# Mutating a minibinder against a BPSL0067 family protein

The target is a BPSL0067 family protein from the Telluria group.

Target sequence: MSYVYSDARKLELKDKIGDFECVTLIRHFTRAPNTAAWREGAKVLGNKNLAEGTAVATFVDGKWPGKAHGNHSAFYLGQVSDGIYLLDQWPNMETKQKISKRFIRSLGKDKKGNCIRPTENADAYSVIE

Starting binder sequence: QPLTEDERITKFYYNLYKLLWKFKREGNKGPLTEETKKEIREIAKKYDYDEEKTLRLAARKLDAINAQ

Co-folded model of the target and the binder:
């Protein structure tokens, strides 16, 4: 079961909400549970059937880890062959003034099979279930 | 005109994060100085948040900022 906010594109350039954390955006506009309940669904990149506004995140071993950093969540807005469009927020006022769209590219994996710079890497995002 | 609930929350977090990122840019990693704690208490008071809970929140957010 995925979580979708079909009006996600209407949030572009709106003021950030709540505590400005990325997960707060997802939970405010969907029925997504707290992050301890999030599980990794289908990979985003290459999934052409994925609806605009689907909630997506990075995961560690199929789960959202309990530590305070290193993972990210967003609304999916589309993809091309080498990257995806995300709609998100985060706390840093110098780098993210508003809820806004960004494009991130496929950066691949390191020798151990871990996605390089996962929060900035299209390969690292999966559907939140 | 009084702030809506959403506006109050947004302005609270905006001012809190603005202060914490300034603290970091000035080369500080923690603990929060008494001067900075005073500013945090003033933000909490202005937006009707508990001062002690806001200080604890600020410390947690600073730790997250420093871990980046």
């Amino acid at each position: 079961m995925s979580y979708v906010y079909s009006d996600a594109r209407k949030l572009e350039l709106k003021d950030k909400i709540g505590d400005f954390e990325c997960v707060t955006l997802i939970r405010h506009f969907t029925r997504a549970p707290n992050t301890a309940a999030w599980r990794e669904g289908a990979k985003v990149l290459g999934n052409k059937n994925l609806a605009e506004g689907t909630a997506v995140a990075t995961f560690v071993d199929g789960k959202w880890p309990g530590k305070a950093h290193g993972n990210h969540s967003a609304f999916y807005l589309g993809q091309v062959s080498d990257g995806i469009y995300l709609l998100d927020q985060w706390p840093n006022m110098e780098t993210k003034q508003k809820i806004s769209k960004r494009f991130i590219r496929s950066l691949g994996k390191d020798k151990k099979g871990n996605c390089i710079r996962p929060t900035e890497n299209a390969d690292a995002y999966s559907v939140i279930e | 005109q009084p702030l809506t609930e959403d506006e109050r929350i947004t302005k609270f977090y905006y001012n809190l994060y603005k202060l914490l990122w300034k603290f970091k840019r000035e080369g500080n990693k923690g603990p929060l100085t008494e001067e900075t704690k005073k500013e945090i208490r003033e933000i909490a008071k202005k937006y009707d948040y508990d001062e002690e809970k806001t200080l604890r929140l600020a410390a947690r957010k600073l730790d997250a900022i420093n871990a980046q």

All structures and binding outcomes here are computed predictions, not measurements.

## Helices 1 and 3 against the target's loops

Step 1 modifies the starting binder through I9->S and A67->V, and its predicted affinity falls. In the parent sequence, meaning the best design so far, I9 on helix 1 rests against target G18, and A67 on helix 3 against target H69. The variant cannot be placed reliably on the target. Serine may cover the glycine poorly, or valine may crowd the histidine, but the two effects cannot be separated.

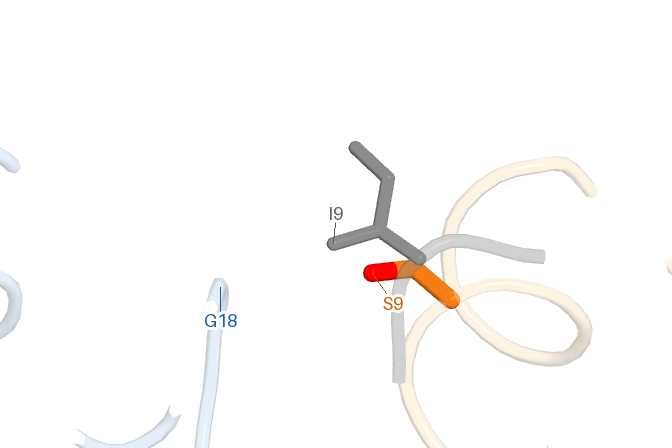
I9->S beside target G18, with the old side chain in gray, the new one in orange and the target in blue. Dashes in these pictures mark polar contacts in a single prediction; the text follows the consensus of the predictions, so the two can differ.

Here is what Y13->E and R25->M do in step 2: they sharply lower predicted affinity. On helix 1, Y13 lies across target G18, D19 and F20, while R25 forms a salt bridge with target E94. The variant has no dependable bound structure. Either mutation could be responsible, since glutamate brings a negative charge near target D19 and methionine cannot keep the salt bridge.

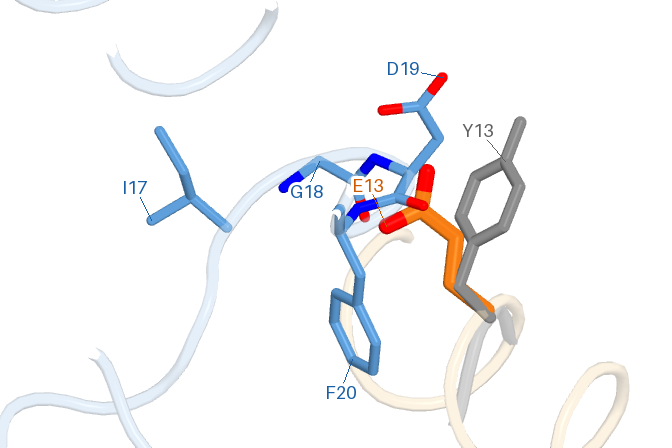
Y13->E overlaid on the parent's pose, with target I17, G18, D19 and F20.

For K61->D, in step 3, the predicted effect on binding is strongly unfavorable. K61 reaches from helix 3 to pair with target E21, and with aspartate there the binder finds no clear position. The likely reason is that an attraction between opposite charges becomes a repulsion between two acids.

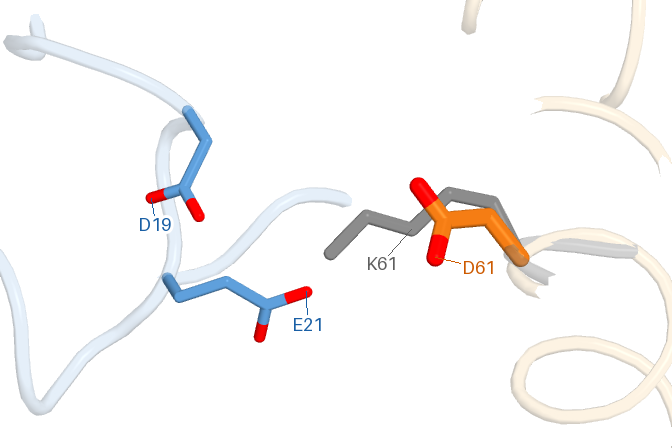
K61->D overlaid on the parent's pose, with target D19 and E21.

In step 4, W21->Q together with A64->Y is predicted to weaken binding. W21 on helix 1 leans on target N92, whereas A64 on helix 3 has no consistent contact. How the variant sits is uncertain, and either the loss of a ring at 21 or the added bulk at 64 might be the cause. The starting design remains the parent sequence.

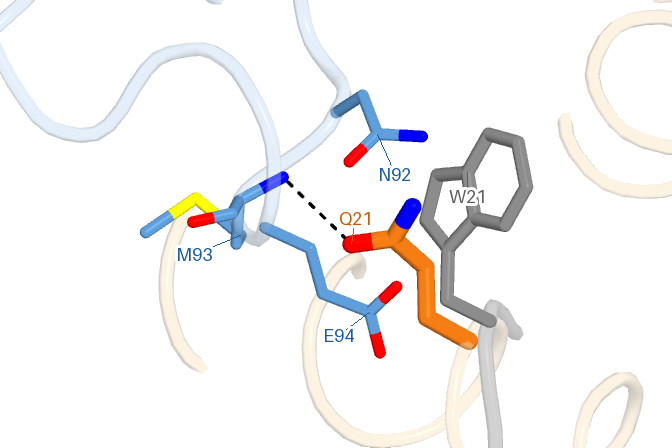
W21->Q near target N92, M93 and E94.

## Binder positions 14 and 21 and their surroundings

In step 5, it seems that Y14->R and W21->F, placed in the parent sequence, are highly favorable to predicted binding. On helix 1, R14 keeps the tyrosine's contacts with target F20 and M93 and adds a salt bridge to target D15. F21 meets target P91 as well as N92, suggesting that the smaller ring fits this loop better. Binder T10 also gains a hydrogen bond to the backbone of target K16. Neither mutation can be credited alone, and both are carried forward.

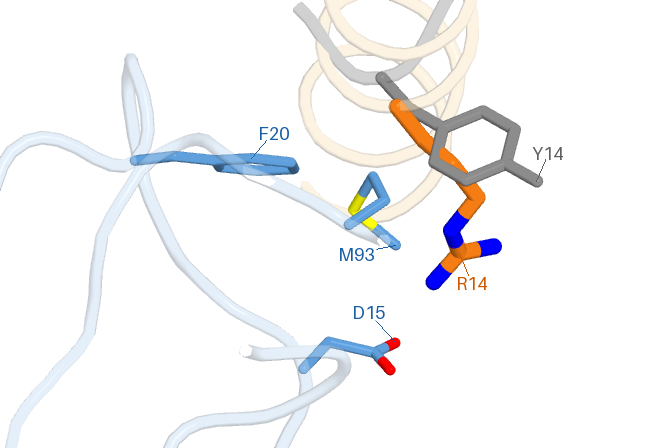
Y14->R with target D15, F20 and M93.

Step 6 changes the binder through F21->W and A67->K, and its computed affinity drops steeply. In the parent sequence, F21 sits on target P91 and N92, and A67 on target H69. The variant gives no trustworthy complex. Tryptophan may be too bulky for the loop, though a long, charged lysine at the end of helix 3 could also interfere.

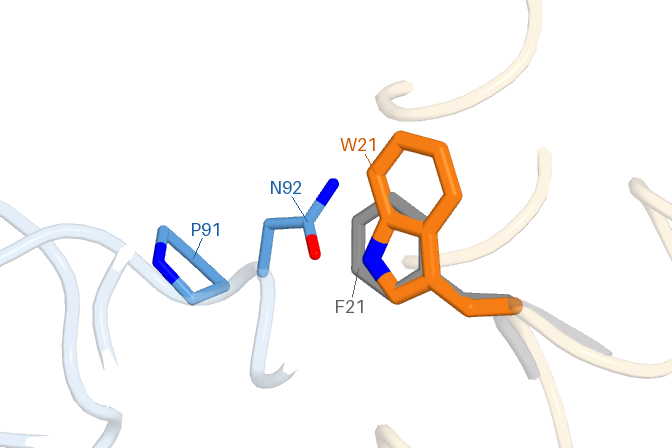
F21->W beside target P91 and N92.

What I9->T and K61->Y do in step 7 is lower predicted affinity by a wide margin. Binder I9 covers target G18, and K61 now forms salt bridges with both target D19 and E21. The variant's placement is unresolved. Tyrosine cannot supply the positive charge those acids appear to favor, but the smaller, more polar threonine may contribute too.

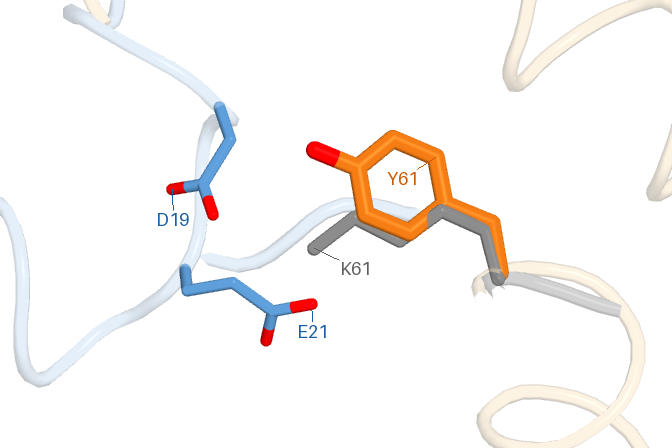
K61->Y superimposed on the parent's pose, with target D19 and E21.

For T10->N with F21->R, in step 8, the computed effect on binding is very unfavorable. T10 on helix 1 touches target F20 and bonds to the backbone of target K16, while F21 presents its ring to target P91 and N92. No reliable binding mode emerges. A flexible, charged arginine seems a poor substitute for that ring, although this step cannot divide the blame.

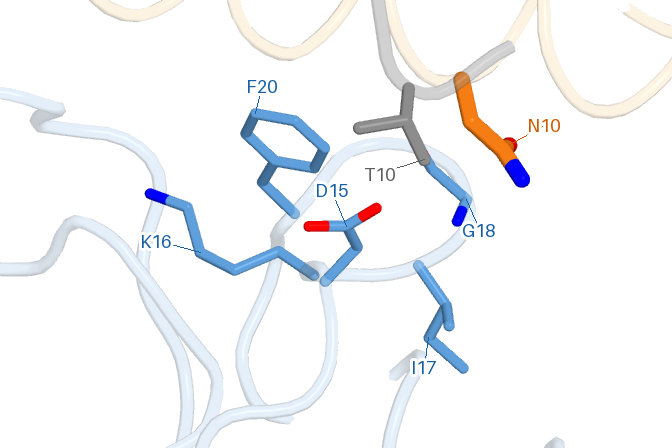
T10->N superimposed on the parent's pose, with target D15, K16, I17, G18 and F20.

In step 9, R14->Q and T54->S are predicted to strengthen binding. Q14 stays against target F20 and M93 but gives up the salt bridge to D15, and binder A67 loses its contact with target H69. Position 54 on helix 3 has no lasting contact before or after. These changes do not explain the gain, but they suggest that the salt bridge is dispensable. Both mutations enter the parent sequence.

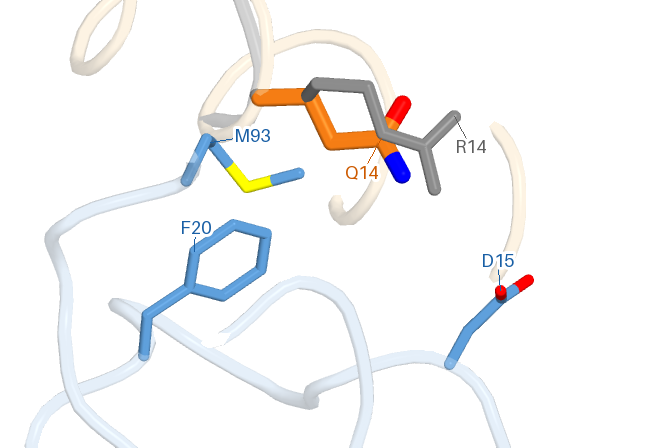
R14->Q with target D15, F20 and M93.

Placed in this new parent sequence, F21->L appears highly unfavorable to modelled binding in step 10. Where phenylalanine lies against target P91 and N92, leucine only grazes N92 and M93, and binder K18 loses its contact with target M93. Hydrophobicity alone seems insufficient here, probably because a branched side chain lacks the reach and flat face of a ring.

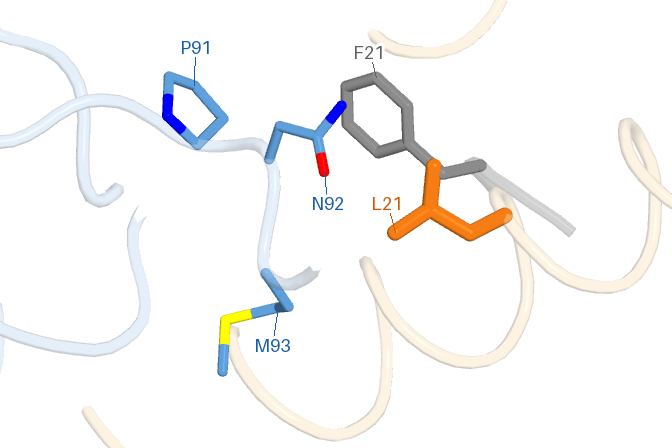
F21->L near target P91, N92 and M93.

## The target loop from D15 to E21

Step 11 modifies the binder through T10->N alone, and its predicted affinity rises. In the parent sequence, T10 contacts target D15 and hydrogen-bonds to the backbone of target K16. Asparagine keeps both interactions and also reaches target F20, which may account for the gain. N10 is carried forward. The result points to F21->R as the likelier problem in step 8, although the parent sequence differs between the two steps.

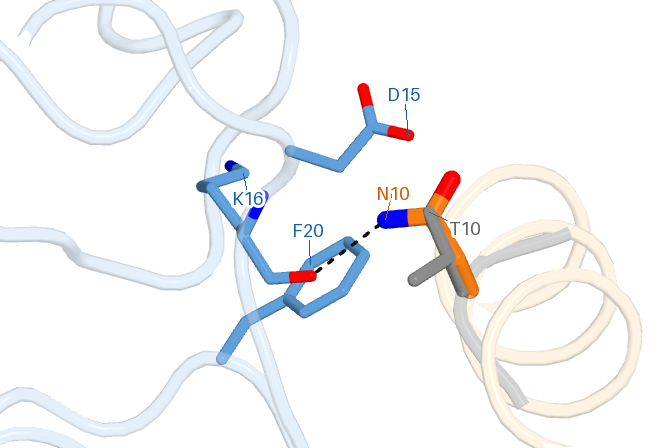
T10->N with target D15, K16 and F20.

Here is what K61->E does in step 12: it greatly reduces predicted affinity. The lysine's salt bridges to target D19 and E21 are no longer possible, and the binder has no settled placement. Glutamate fares as aspartate does despite its extra length, which supports charge as the explanation.

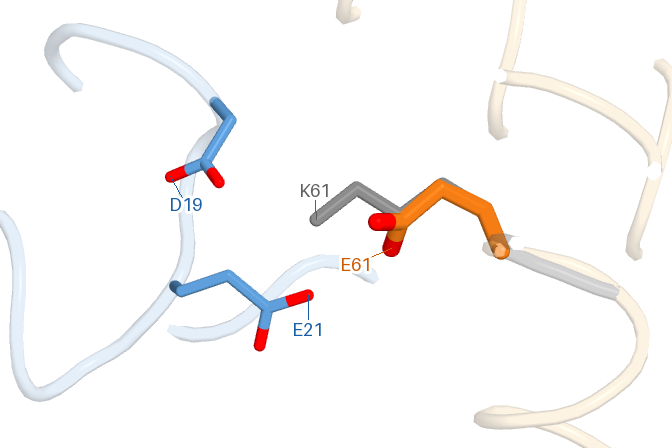
K61->E laid onto the parent's pose, with target D19 and E21.

For Q14->Y and Y17->V, in step 13, the expected effect on binding is strongly unfavorable. Q14 contacts target F20 and M93. Y17, a turn further along helix 1, hydrogen-bonds to the backbone of target D19 and lies against D19, F20 and P91, spanning two target loops. The variant yields no convincing complex. Valine looks too short for that span, but the return of tyrosine at 14 may also matter.

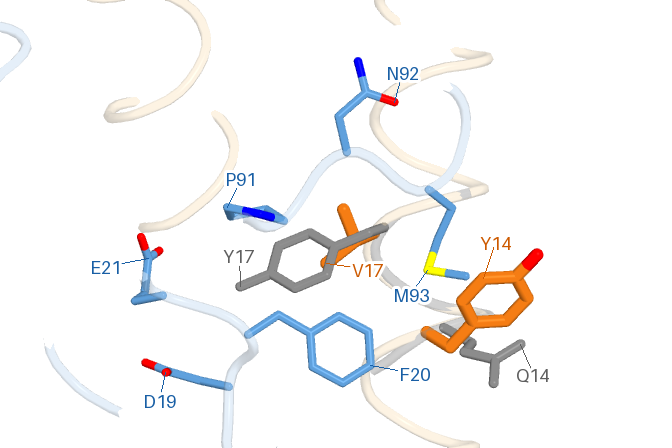
Y17->V and Q14->Y laid onto the parent's pose, with target D19, F20, E21, P91, N92 and M93.

## Along the binding face of helix 1

In step 14, F21->Y and R25->Q are predicted to leave binding about unchanged. Y21 keeps the ring contacts with target P91 and N92, and Q25 replaces the salt bridge to target E94 with a hydrogen bond. Each seems to preserve the essential interaction, though a gain from one could mask a loss from the other. The parent sequence keeps F21 and R25.

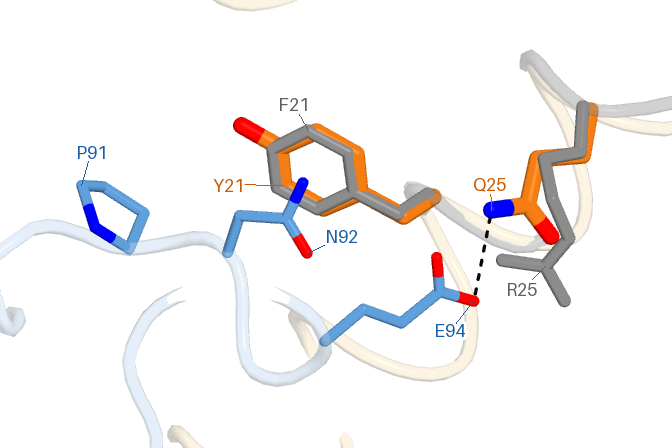
F21->Y and R25->Q with target P91, N92 and E94.

It seems that N10->S, placed in the parent sequence in step 15, is unfavorable to predicted binding. Asparagine fits against target D15 and F20 and bonds to the backbone of K16, whereas serine merely brushes these residues. Serine is also polar, but it is probably too small to fill the site.

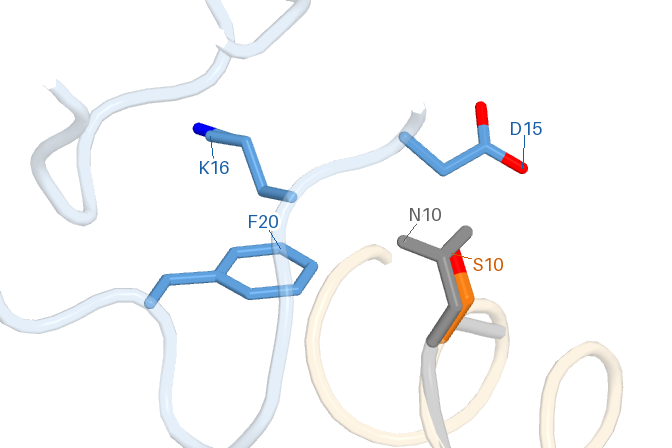
N10->S beside target D15, K16 and F20.

Step 16 alters the binder through N10->Q and F21->W, and its modelled affinity falls sharply. Q10 still touches target D15 and F20 but loses the backbone hydrogen bond to K16, perhaps because the extra methylene displaces its amide. W21 contacts target P91 and N92 just as phenylalanine does. Tryptophan also accompanies the large loss in step 6, but neither step isolates it.

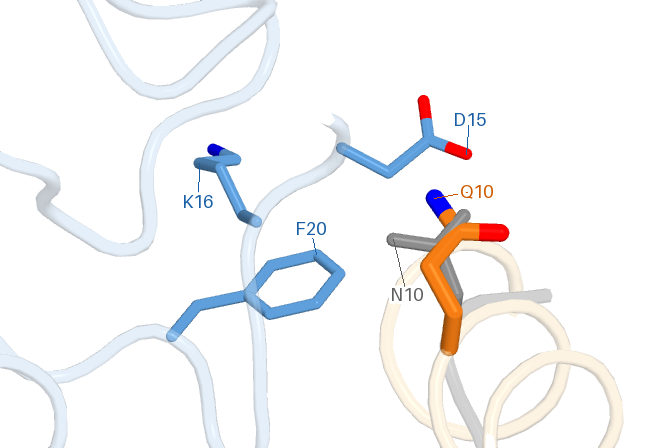
N10->Q beside target D15, K16 and F20.

For Y17->V on its own, in step 17, the predicted effect on binding is severely unfavorable. Valine has no hydroxyl for the backbone of target D19 and no ring to lay against D19, F20 and P91, and the variant cannot be positioned with confidence. This mutation could therefore account for the loss in step 13 by itself, leaving the effect of Q14->Y unknown.

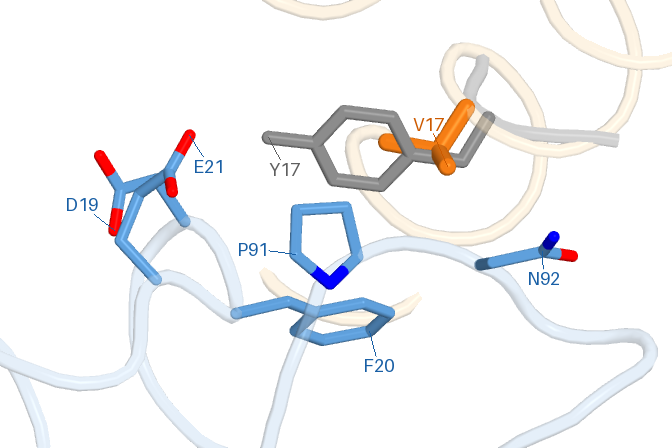
Y17->V overlaid on the parent's pose, with target D19, F20, E21, P91 and N92.

In step 18, F21->M is predicted to weaken binding greatly. The ring's contacts with target P91 and N92 shrink to a glancing touch on N92. As with leucine, a nonaromatic hydrophobic side chain seems unable to provide the surface that this loop favors.

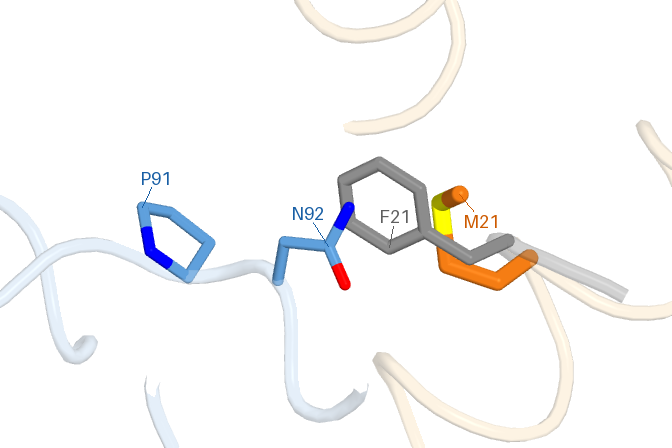
F21->M near target P91 and N92.

In step 19, Y17->F and A67->S appear unfavorable to computed binding. F17 remains against target F20 and P91 but loses its hold on D19, including the backbone hydrogen bond. On helix 3, A67 only skims target A68, while S67 makes a backbone hydrogen bond to target H69. The missing tyrosine hydroxyl is a plausible cause, though it is not tested separately. Neither mutation is kept.

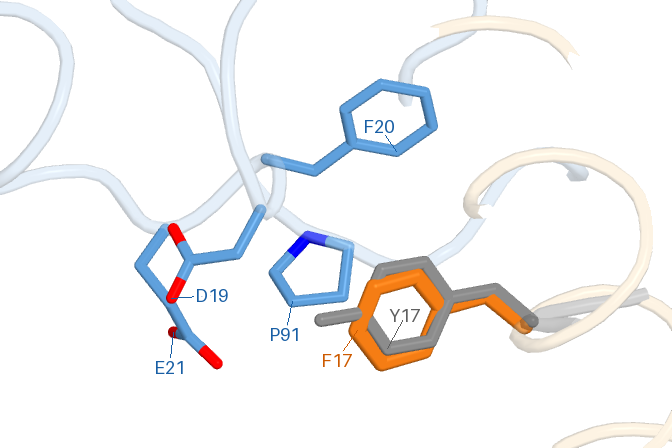
Y17->F with target D19, F20, E21 and P91.

## The interface as a whole

The best design is the one from step 11. It differs from the start by T10->N, Y14->Q, W21->F and T54->S, has a confidently modelled interface, and is predicted to bind far better.

Final binder sequence: QPLTEDERINKFYQNLYKLLFKFKREGNKGPLTEETKKEIREIAKKYDYDEEKSLRLAARKLDAINAQ

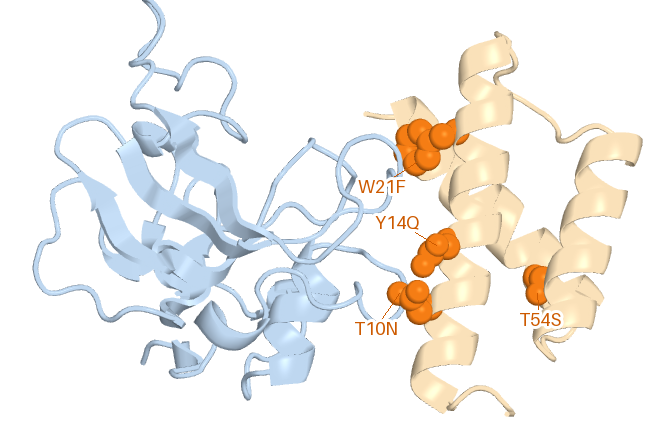
The whole final complex, with the target in pale blue, the binder in pale orange and side chains that differ from the start as orange spheres.

The predictions favor a binder that lays a row of aromatic side chains across two target loops, D15 to E21 and P91 to E94. Binder position 17 is best served by tyrosine, whose ring spans the loops and whose hydroxyl can reach the target backbone. Position 21 favors phenylalanine, with tyrosine tolerated alongside R25->Q. On helix 3, position 61 favors a positively charged lysine facing target D19 and E21. Position 10 does best with asparagine, which combines close packing with a hydrogen bond to the backbone of target K16.

Other preferences rest on paired mutations and are less certain. They support keeping binder I9 and Y13 over target G18 and its neighbors, glutamine at 14 against target F20 and M93, and arginine or a hydrogen-bond donor such as glutamine at 25 opposite target E94. Binder K18 also contacts target M93 but is never varied.

The predictions argue most clearly against acids at binder position 61, valine at 17, nonaromatic side chains at 21 and serine at 10. More tentatively, they disfavor tryptophan at 21, glutamine at 10, glutamate at 13 and removal of the hydroxyl at 17.